A glutamate on one strand of this phosphomannomutase, from an Anaerolineae bacterium, offers a binder two kinds of grip: its charged side chain and the backbone beside it. Around it lie tyrosines, leucines and loops carrying more acidic residues. Our binder is a nanobody of 123 residues, and the target sequence may represent just one domain of the enzyme.

Target: MWVEINEYSINVNKINALSAYSKYGDYQHNRDKLCYYIYVLLDGGRLDIEFETEEQCKTEIGRIKAEVSKALG

Starting nanobody: QVQLQESGGGLVQPGGSLRLSCAASGDIIAIQIAGWYRQAPGHQRELVAVKLGPFTTDYTESVKGRFTISRDNARKMVYLQMNSLKPEDTAVYYCNAELLIESGGRFSNENYWGQGTQVTVSS

Computed backbone of the complex, before any changes:
Amino acid sequence: MWVEINEYSINVNKINALSAYSKYGDYQHNRDKLCYYIYVLLDGGRLDIEFETEEQCKTEIGRIKAEVSKALG
Amino acid sequence: QVQLQESGGGLVQPGGSLRLSCAASGDIIAIQIAGWYRQAPGHQRELVAVKLGPFTTDYTESVKGRFTISRDNARKMVYLQMNSLKPEDTAVYYCNAELLIESGGRFSNENYWGQGTQVTVSS
Repeated sequence: MWVEINEYSINVNKINALSAYSKYGDYQHNRDKLCYYIYVLLDGGRLDIEFETEEQCKTEIGRIKAEVSKALG
Repeated sequence: QVQLQESGGGLVQPGGSLRLSCAASGDIIAIQIAGWYRQAPGHQRELVAVKLGPFTTDYTESVKGRFTISRDNARKMVYLQMNSLKPEDTAVYYCNAELLIESGGRFSNENYWGQGTQVTVSS
């Protein structure tokens, strides 16, 4: 069972947690810019998946949670 | 074995262009953060460009508008397109990446450096 998130294909059975979050950037060009991410926690590792807008991120986290819930039953 | 290997360096005249490539090999799930650094003789290694995702990139001021970082996660490649090269760009260029790796059913996020590729800009 696989869910597609942007350029990533993730095995739903390996997902320990999902969360949308925002933070200011870590670099000079984006320290004043709020950036939007989905955090995917895996066993031992993680992905932070960037989105262009807050709206895209909110829509996508809802879609992913639904896909994961459906796949896991 | 996970490795990063740069290629594409060389000698070029001022105003010329080069494209550096960085190949990530091994059991790699994804390139999370990718960057290019450079070091000239007698200087500290400095950040040139970093890519955090499809929408977030940053460049040191001296290369803005001339250099472009990109990546291809399907092929596990990172690139640096260098245009309008100047003698001041002469350095060894290093690829750096945070990689998501899977081994034995477990994942890890690990940072790797390449061995470097020489770029020389002179008449």

Every structure here is computed rather than measured, as is every verdict on whether binding rises, falls or holds steady. Positions run sequentially along each chain, with no antibody numbering scheme.

In the starting model, the nanobody's CDR1 loop meets target Y8 and L47, CDR2 spans Y27, H29 and E50 through E52, and CDR3 covers K14 and the turn between L42 and L47. Framework residues reach target E7. Each mutant is built from the best design so far, the incumbent, and compared with it. Mutations are always in the nanobody.

Problem: L52 in CDR2 rests against target Y27, and L100 in CDR3 against target L42, G45 and L47. Is a mutant with L to A at position 52 and L to V at position 100 a predicted downgrade?

Solution: No, a large upgrade, and it becomes the incumbent. A52 still meets Y27, while V100 keeps only L47. Nanobody Q32 gains hydrogen bonds to target Y8 and the D48 backbone, and T56 settles against Y27, though D58 lets go of H29. Smaller side chains may let the neighbouring loops seat more closely, but neither mutation can be credited separately.

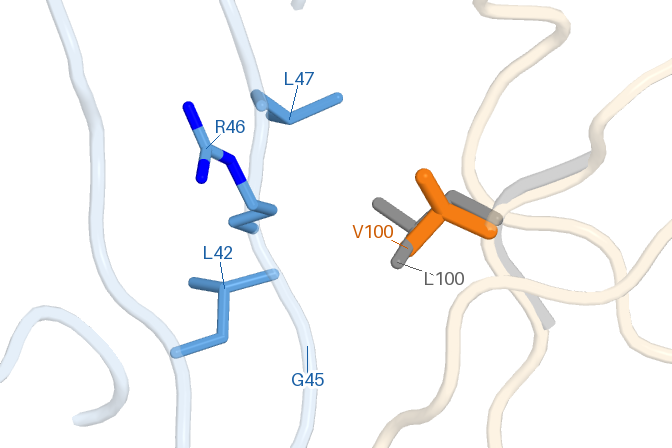
L to V at position 100 beside target L42, G45, R46 and L47, with the old side chain gray, the new one orange and the target blue. The close-ups each come from a single predicted structure, whose polar contacts are dashed; the text counts only contacts that most of the models share.

Problem: P54 in CDR2 lies against target E50. With P to L at position 54, is modelled binding tightened or loosened?

Solution: Tightened, by the look of it, so this mutation is carried forward too. L54 touches target N6 and makes a backbone hydrogen bond to E50. Nanobody I31 gains a backbone hydrogen bond to target Y8, while N73 loses its bond to that residue. Replacing proline frees a backbone NH and relaxes the loop's geometry, which may help it follow the target strand.

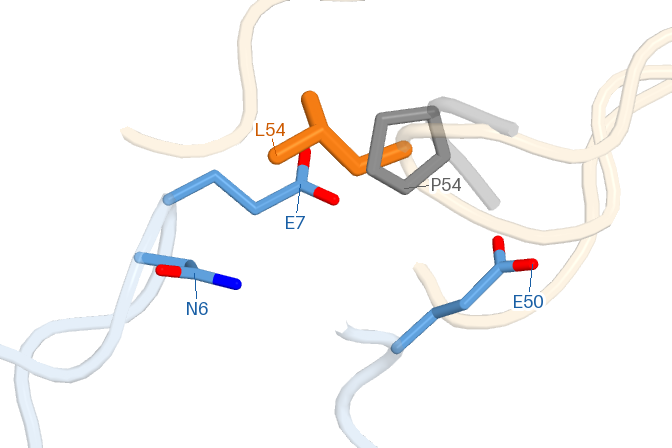
P to L at position 54, near target N6, E7 and E50.

Problem: T57 in CDR2 only grazes target H29. Should we expect gain, loss or no change from T to E at position 57?

Solution: No real change, and the incumbent stays. E57 makes a backbone hydrogen bond to H29, which does not require glutamate's side chain and apparently adds little.

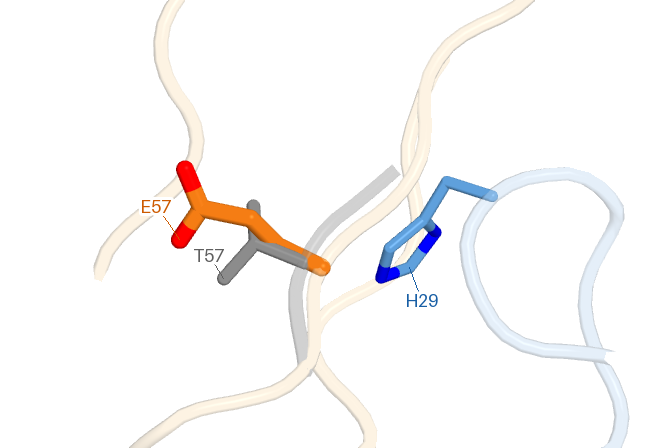
T to E at position 57, next to target H29.

Problem: In CDR3, F107 nestles against target K14, L42 and D43 and pairs its backbone with D43 and G45, while N109 hydrogen-bonds to the target R46 backbone. With F to Y at position 107 and N to Y at position 109, does the modelled nanobody hold on as well?

Solution: No, far less well. No reliable bound arrangement emerges, so there are no new contacts to read. An extra hydroxyl at 107 or a bulky ring at 109 could disturb the fit along this turn.

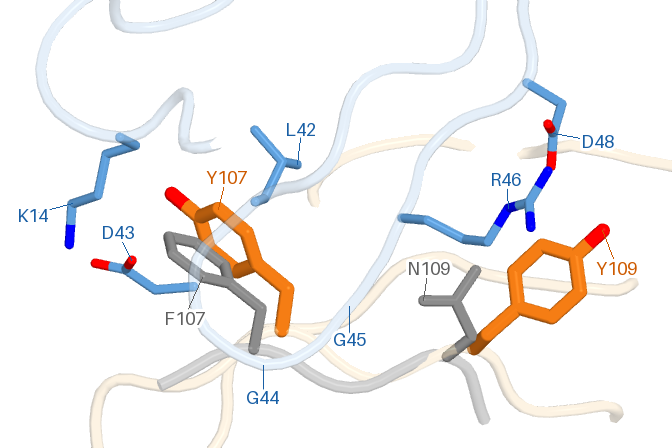
F to Y at position 107 and N to Y at position 109, with target K14, L42 through R46, and D48.

Problem: D58 in CDR2 leans on target Y27, and E102 in CDR3 brushes target K14. Is the target predicted to be bound less tightly after D to L at position 58 and E to Q at position 102?

Solution: Yes, less tightly. L58 touches both Y27 and H29, but Q102 has no lasting contact. Removing a negative charge near the lysine may be costly, though the leucine could also be responsible.

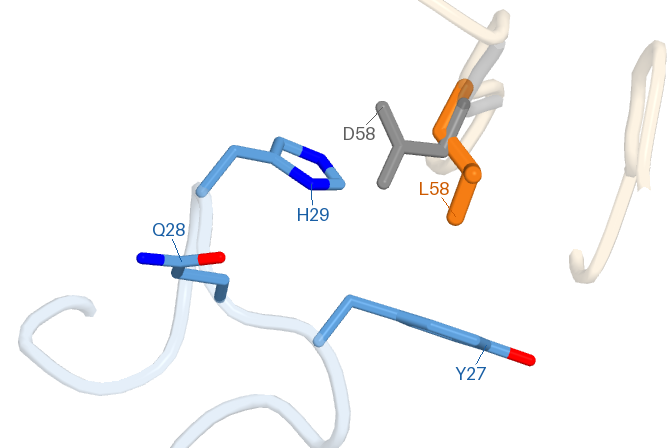
D to L at position 58, beside target Y27, Q28 and H29.

Problem: I31 in CDR1 bonds through its backbone to target Y8. F55 in CDR2 does likewise with target E50 and lies across E50, F51 and E52. What are I to V at position 31 and F to R at position 55 likely to do to binding?

Solution: Likely diminish it, and greatly. The model cannot place this mutant with confidence. Arginine might seem suited to nearby glutamates, but it gives up phenylalanine's flat nonpolar face. The shorter valine could also unsettle CDR1.

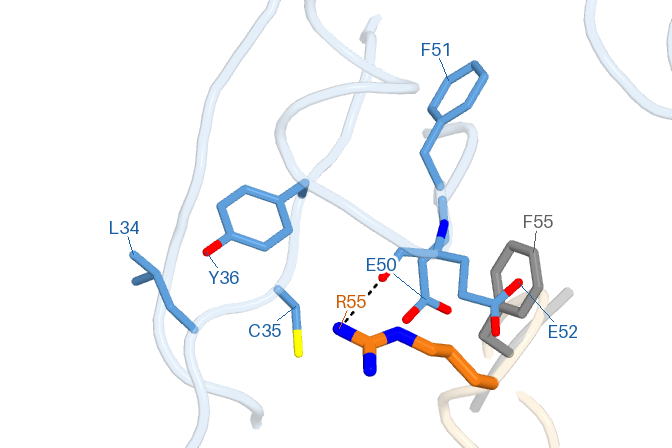
F to R at position 55, among target L34, C35, Y36, E50, F51 and E52.

Problem: E102 has only a fleeting contact with target K14. Does E to D at position 102 count as a predicted downgrade?

Solution: Yes, a downgrade. D102 makes no consistent contact, and nanobody V100 slips off target L47. Aspartate keeps the charge but shortens the reach. Together with the glutamine mutant, this suggests that length matters here and charge may too.

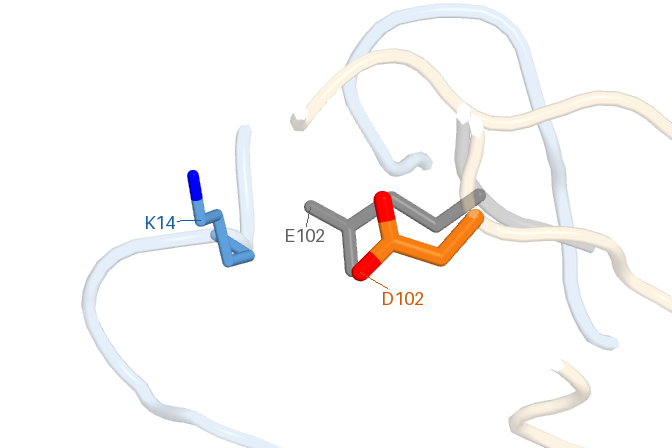
E to D at position 102, near target K14.

Problem: E98 in CDR3 has no persistent contact with the target. Does E to D at position 98 tighten or loosen computed binding?

Solution: Seemingly neither. D98 also stays clear of the target, which probably explains why shortening this glutamate is harmless.

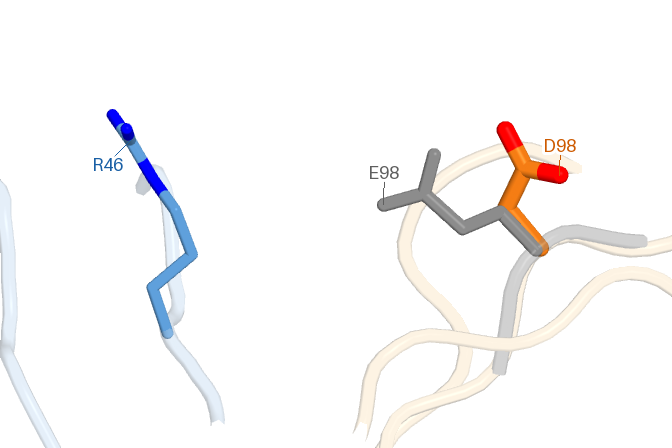
E to D at position 98, with target R46.

Problem: D58 sits against target Y27. Is the forecast for D to S at position 58 gain, loss or no change?

Solution: No change to speak of. S58 keeps the Y27 contact, so a small polar residue seems sufficient and the negative charge dispensable.

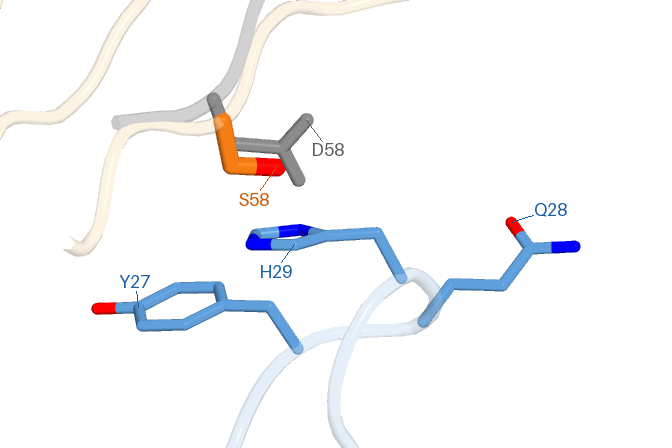
D to S at position 58, beside target Y27, Q28 and H29.

Problem: Q32 in CDR1 touches target L47 and hydrogen-bonds to Y8 and the D48 backbone. G53 in CDR2 skims target E50. After Q to F at position 32 and G to K at position 53, is the nanobody expected to hold on as well?

Solution: No, much less well, with no trustworthy placement on the target. Phenylalanine cannot supply glutamine's side-chain hydrogen bonds, and lysine needs room that glycine does not. Either could account for the result.

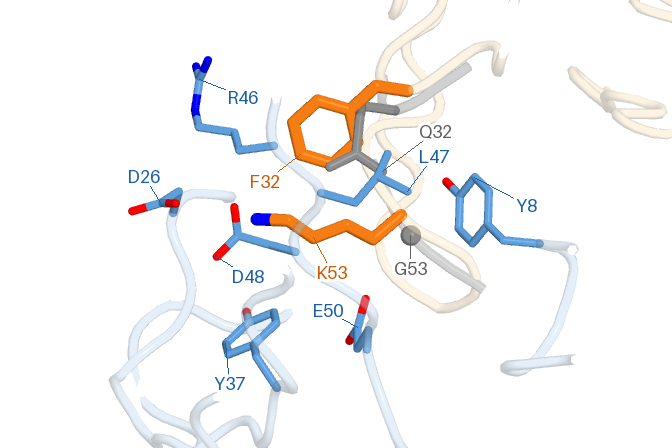
Q to F at position 32 and G to K at position 53, with target Y8, D26, Y37, R46, L47, D48 and E50.

Problem: In CDR1, A30 touches target Y8, and the I31 backbone bonds to it. Will the modelled target be bound less tightly after A to P at position 30 and I to V at position 31?

Solution: Yes, far less tightly, and the binding position becomes uncertain. Proline may bend the backbone away from Y8. Both mutants containing V31 fare badly, but each has another mutation, so valine remains only a suspect.

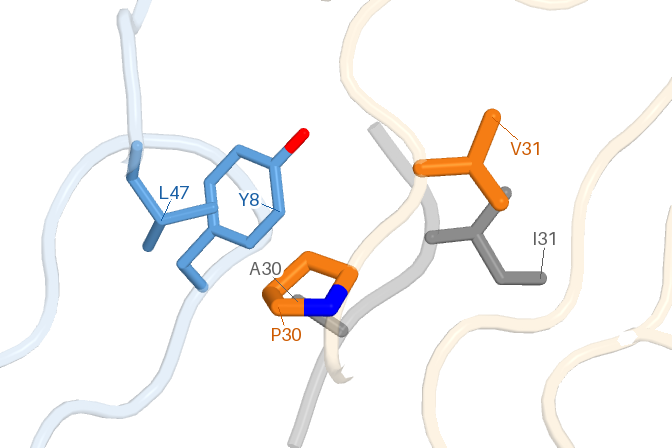
A to P at position 30 and I to V at position 31, near target Y8 and L47.

Problem: V100 rests on target L47. What is V to F at position 100 likely to do to binding?

Solution: Likely diminish it sharply. F100 spreads over target L42, G45, R46 and L47, yet nanobody I31 and Q32 lose their hydrogen bonds to Y8, and Q32 its bond to D48. The ring may prop CDR1 away from the target. That fits the earlier appearance of Q32's bonds when position 100 shrank from leucine to valine.

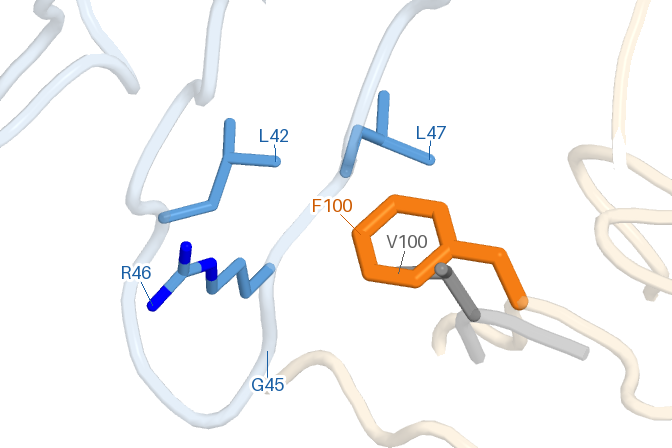
V to F at position 100, against target L42, G45, R46 and L47.

Problem: F107 fits against target K14, L42 and D43, with backbone bonds to D43 and G45. Should F to W at position 107 be considered a downgrade in predicted binding?

Solution: Yes, a large one. W107 retains the backbone pairing and touches K14 and L42, but no longer packs against D43. Nanobody Q32 also loses its bond to target Y8. The larger ring probably fits poorly enough to shift the wider interface.

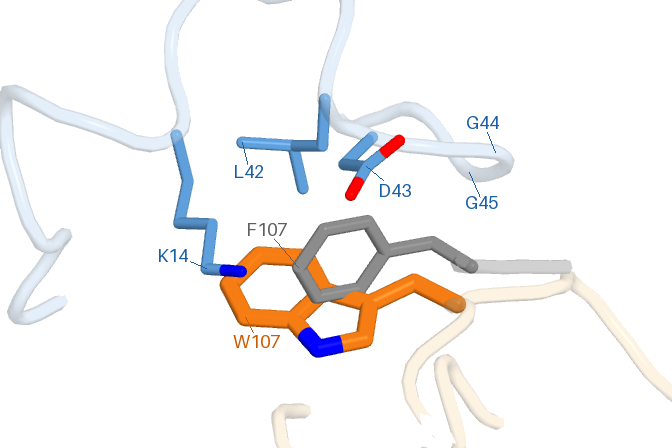
F to W at position 107, with target K14 and L42 through G45.

Problem: G53 makes a glancing contact with target E50. Also in CDR2, T56 touches target Y27 and bonds to E50 through both backbone and side chain. Do G to A at position 53 and T to G at position 56 tighten or loosen the predicted grip?

Solution: They loosen it greatly, by the look of it, leaving no convincing bound structure. Glycine at 56 removes threonine's hydroxyl and packing surface, while even a methyl at 53 might strain the loop. Their effects cannot be separated here.

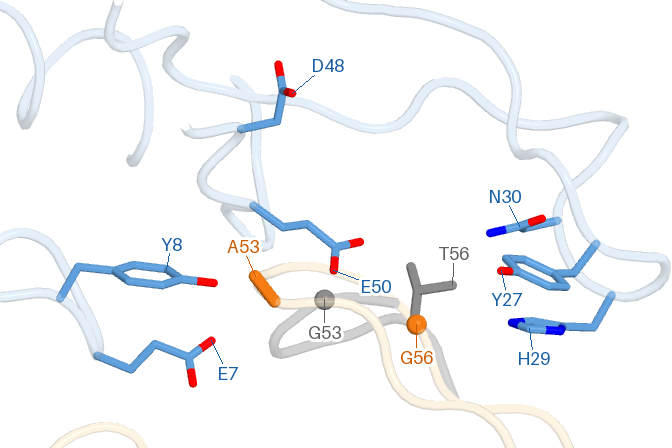
G to A at position 53 and T to G at position 56, laid onto the earlier design's pose near target E7, Y8, Y27, H29, N30, D48 and E50.

Problem: D58 contacts target Y27, while E98 stands apart from the target. Do we expect gain, loss or no change from D to Y at position 58 and E to F at position 98?

Solution: Loss. Y58 still meets Y27, and F98 finds no stable partner. Nanobody A30 picks up target L47, but Q32 loses its bond to Y8. These rings add bulk without new contacts of their own, although the contacts do not reveal which one disturbs CDR1.

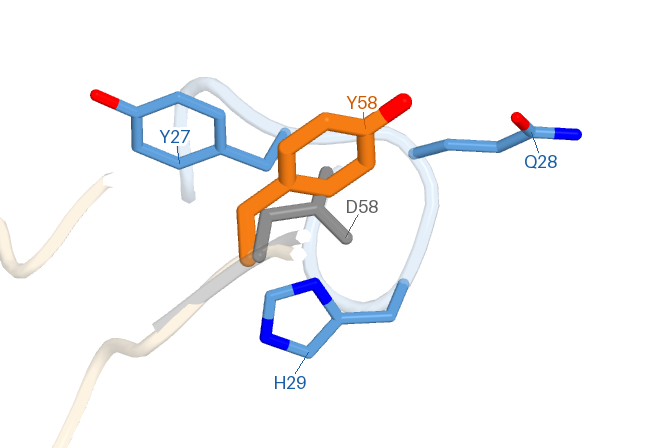
D to Y at position 58, beside target Y27, Q28 and H29.

Problem: S108 in CDR3 lightly touches target G44 and G45. With S to A at position 108, does the nanobody keep its predicted hold?

Solution: Yes, about as well. A108 is equally peripheral, suggesting that the serine hydroxyl contributes little.

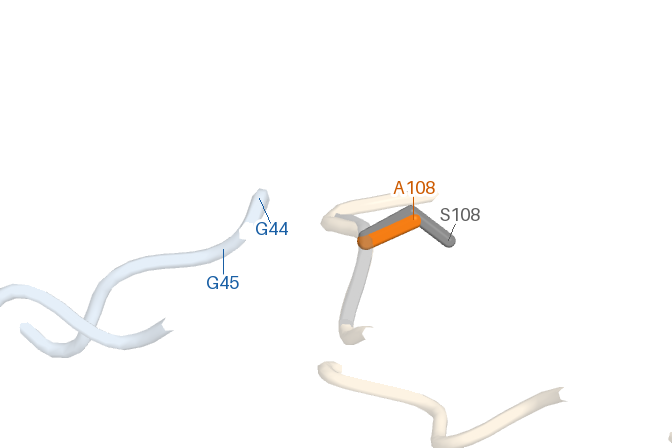
S to A at position 108, near target G44 and G45.

Problem: F55 covers target E50, F51 and E52, and F107 covers target K14, L42 and D43. Will computed binding be less tight after F to Q at position 55 and F to M at position 107?

Solution: Yes, much less tight. Both positions keep their backbone bonds, but Q55 packs only against E52, and M107 gives up packing against D43. Elsewhere, nanobody Q32 and L54 release target Y8 and N6, while A30, L54 and T56 gain contacts with target L47, E50 and N30, respectively. Flexible chains seem poor substitutes for one or both rings.

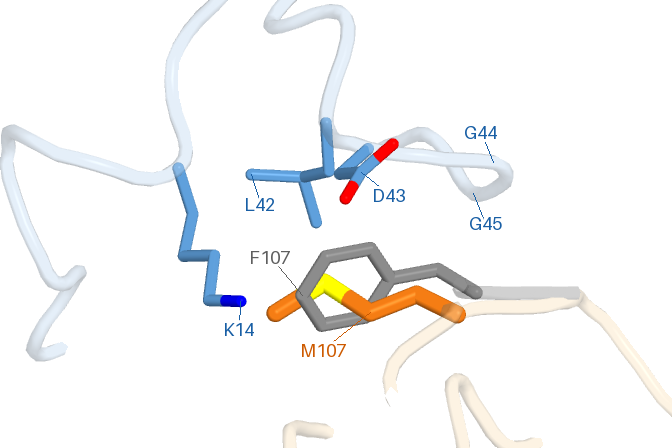
F to M at position 107, with target K14 and L42 through G45.

Problem: G53 has little contact with the target beyond brushing E50. What is G to H at position 53 likely to do to binding?

Solution: Likely diminish it substantially. H53 touches target Y37, D48 and E50 and bonds to the D48 backbone, while nanobody T57 gains a backbone bond to target H29. These added contacts do not explain the loss. The loop may need glycine's small size or backbone freedom, which would also fit the lysine and alanine mutants.

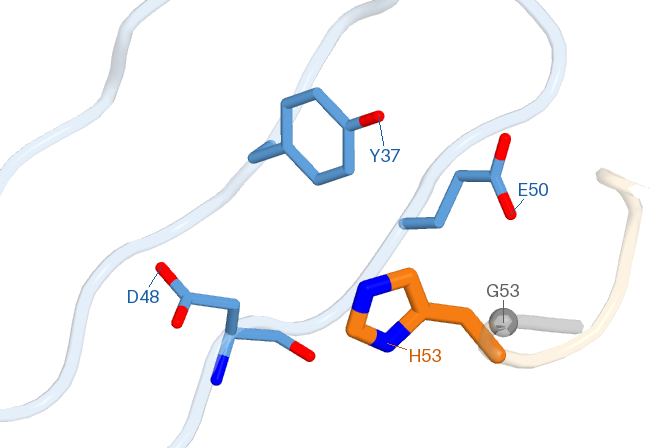
G to H at position 53, among target Y37, D48 and E50.

The best design overall carries L to A at position 52, P to L at position 54 and L to V at position 100. Its predicted binding is far better than the starting nanobody's, although the modelled interface earns only moderate confidence.

Final nanobody: QVQLQESGGGLVQPGGSLRLSCAASGDIIAIQIAGWYRQAPGHQRELVAVKAGLFTTDYTESVKGRFTISRDNARKMVYLQMNSLKPEDTAVYYCNAELVIESGGRFSNENYWGQGTQVTVSS

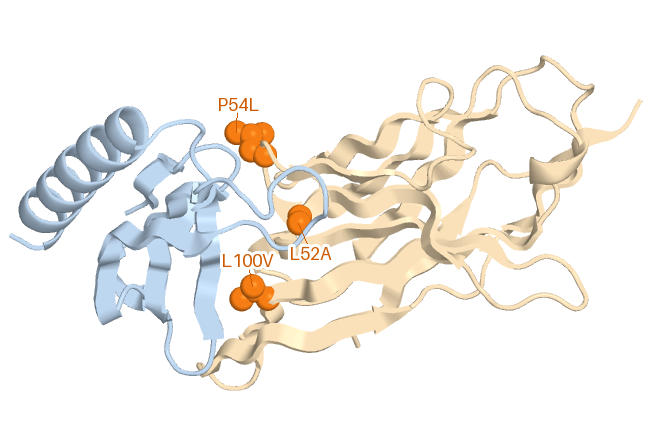
The final complex, with the target pale blue, the nanobody pale orange and the side chains that differ from the start shown as orange spheres.

For this target, the predictions favor close backbone contact supported by carefully sized side chains. In CDR2, that means leucine over proline at 54, with F55 and T56 along the target's E50 region, glycine at 53, and alanine at 52 against Y27. In CDR3, they favor a compact valine at 100 against target L47, phenylalanine at 107 against K14, L42 and D43, and glutamate at 102. The evidence for A52, F55 and T56 comes from paired mutations and is less direct.

Polar contacts complete the modelled interface. Nanobody I31 and Q32 engage target Y8, and Q32 also reaches the D48 backbone. R71 and R106 form salt bridges with target E7 and D43, N73 bonds to E7, and N109 bonds to the R46 backbone. Positions 57, 58, 98 and 108 tolerate the modest substitutions tried singly, without benefit.

The predictions argue against extra bulk at 53, 100 and 107, against shortening E102, and against changes that cost Q32 its hydrogen bonds. A side chain that touches more of this target can still leave the whole nanobody fitting less well.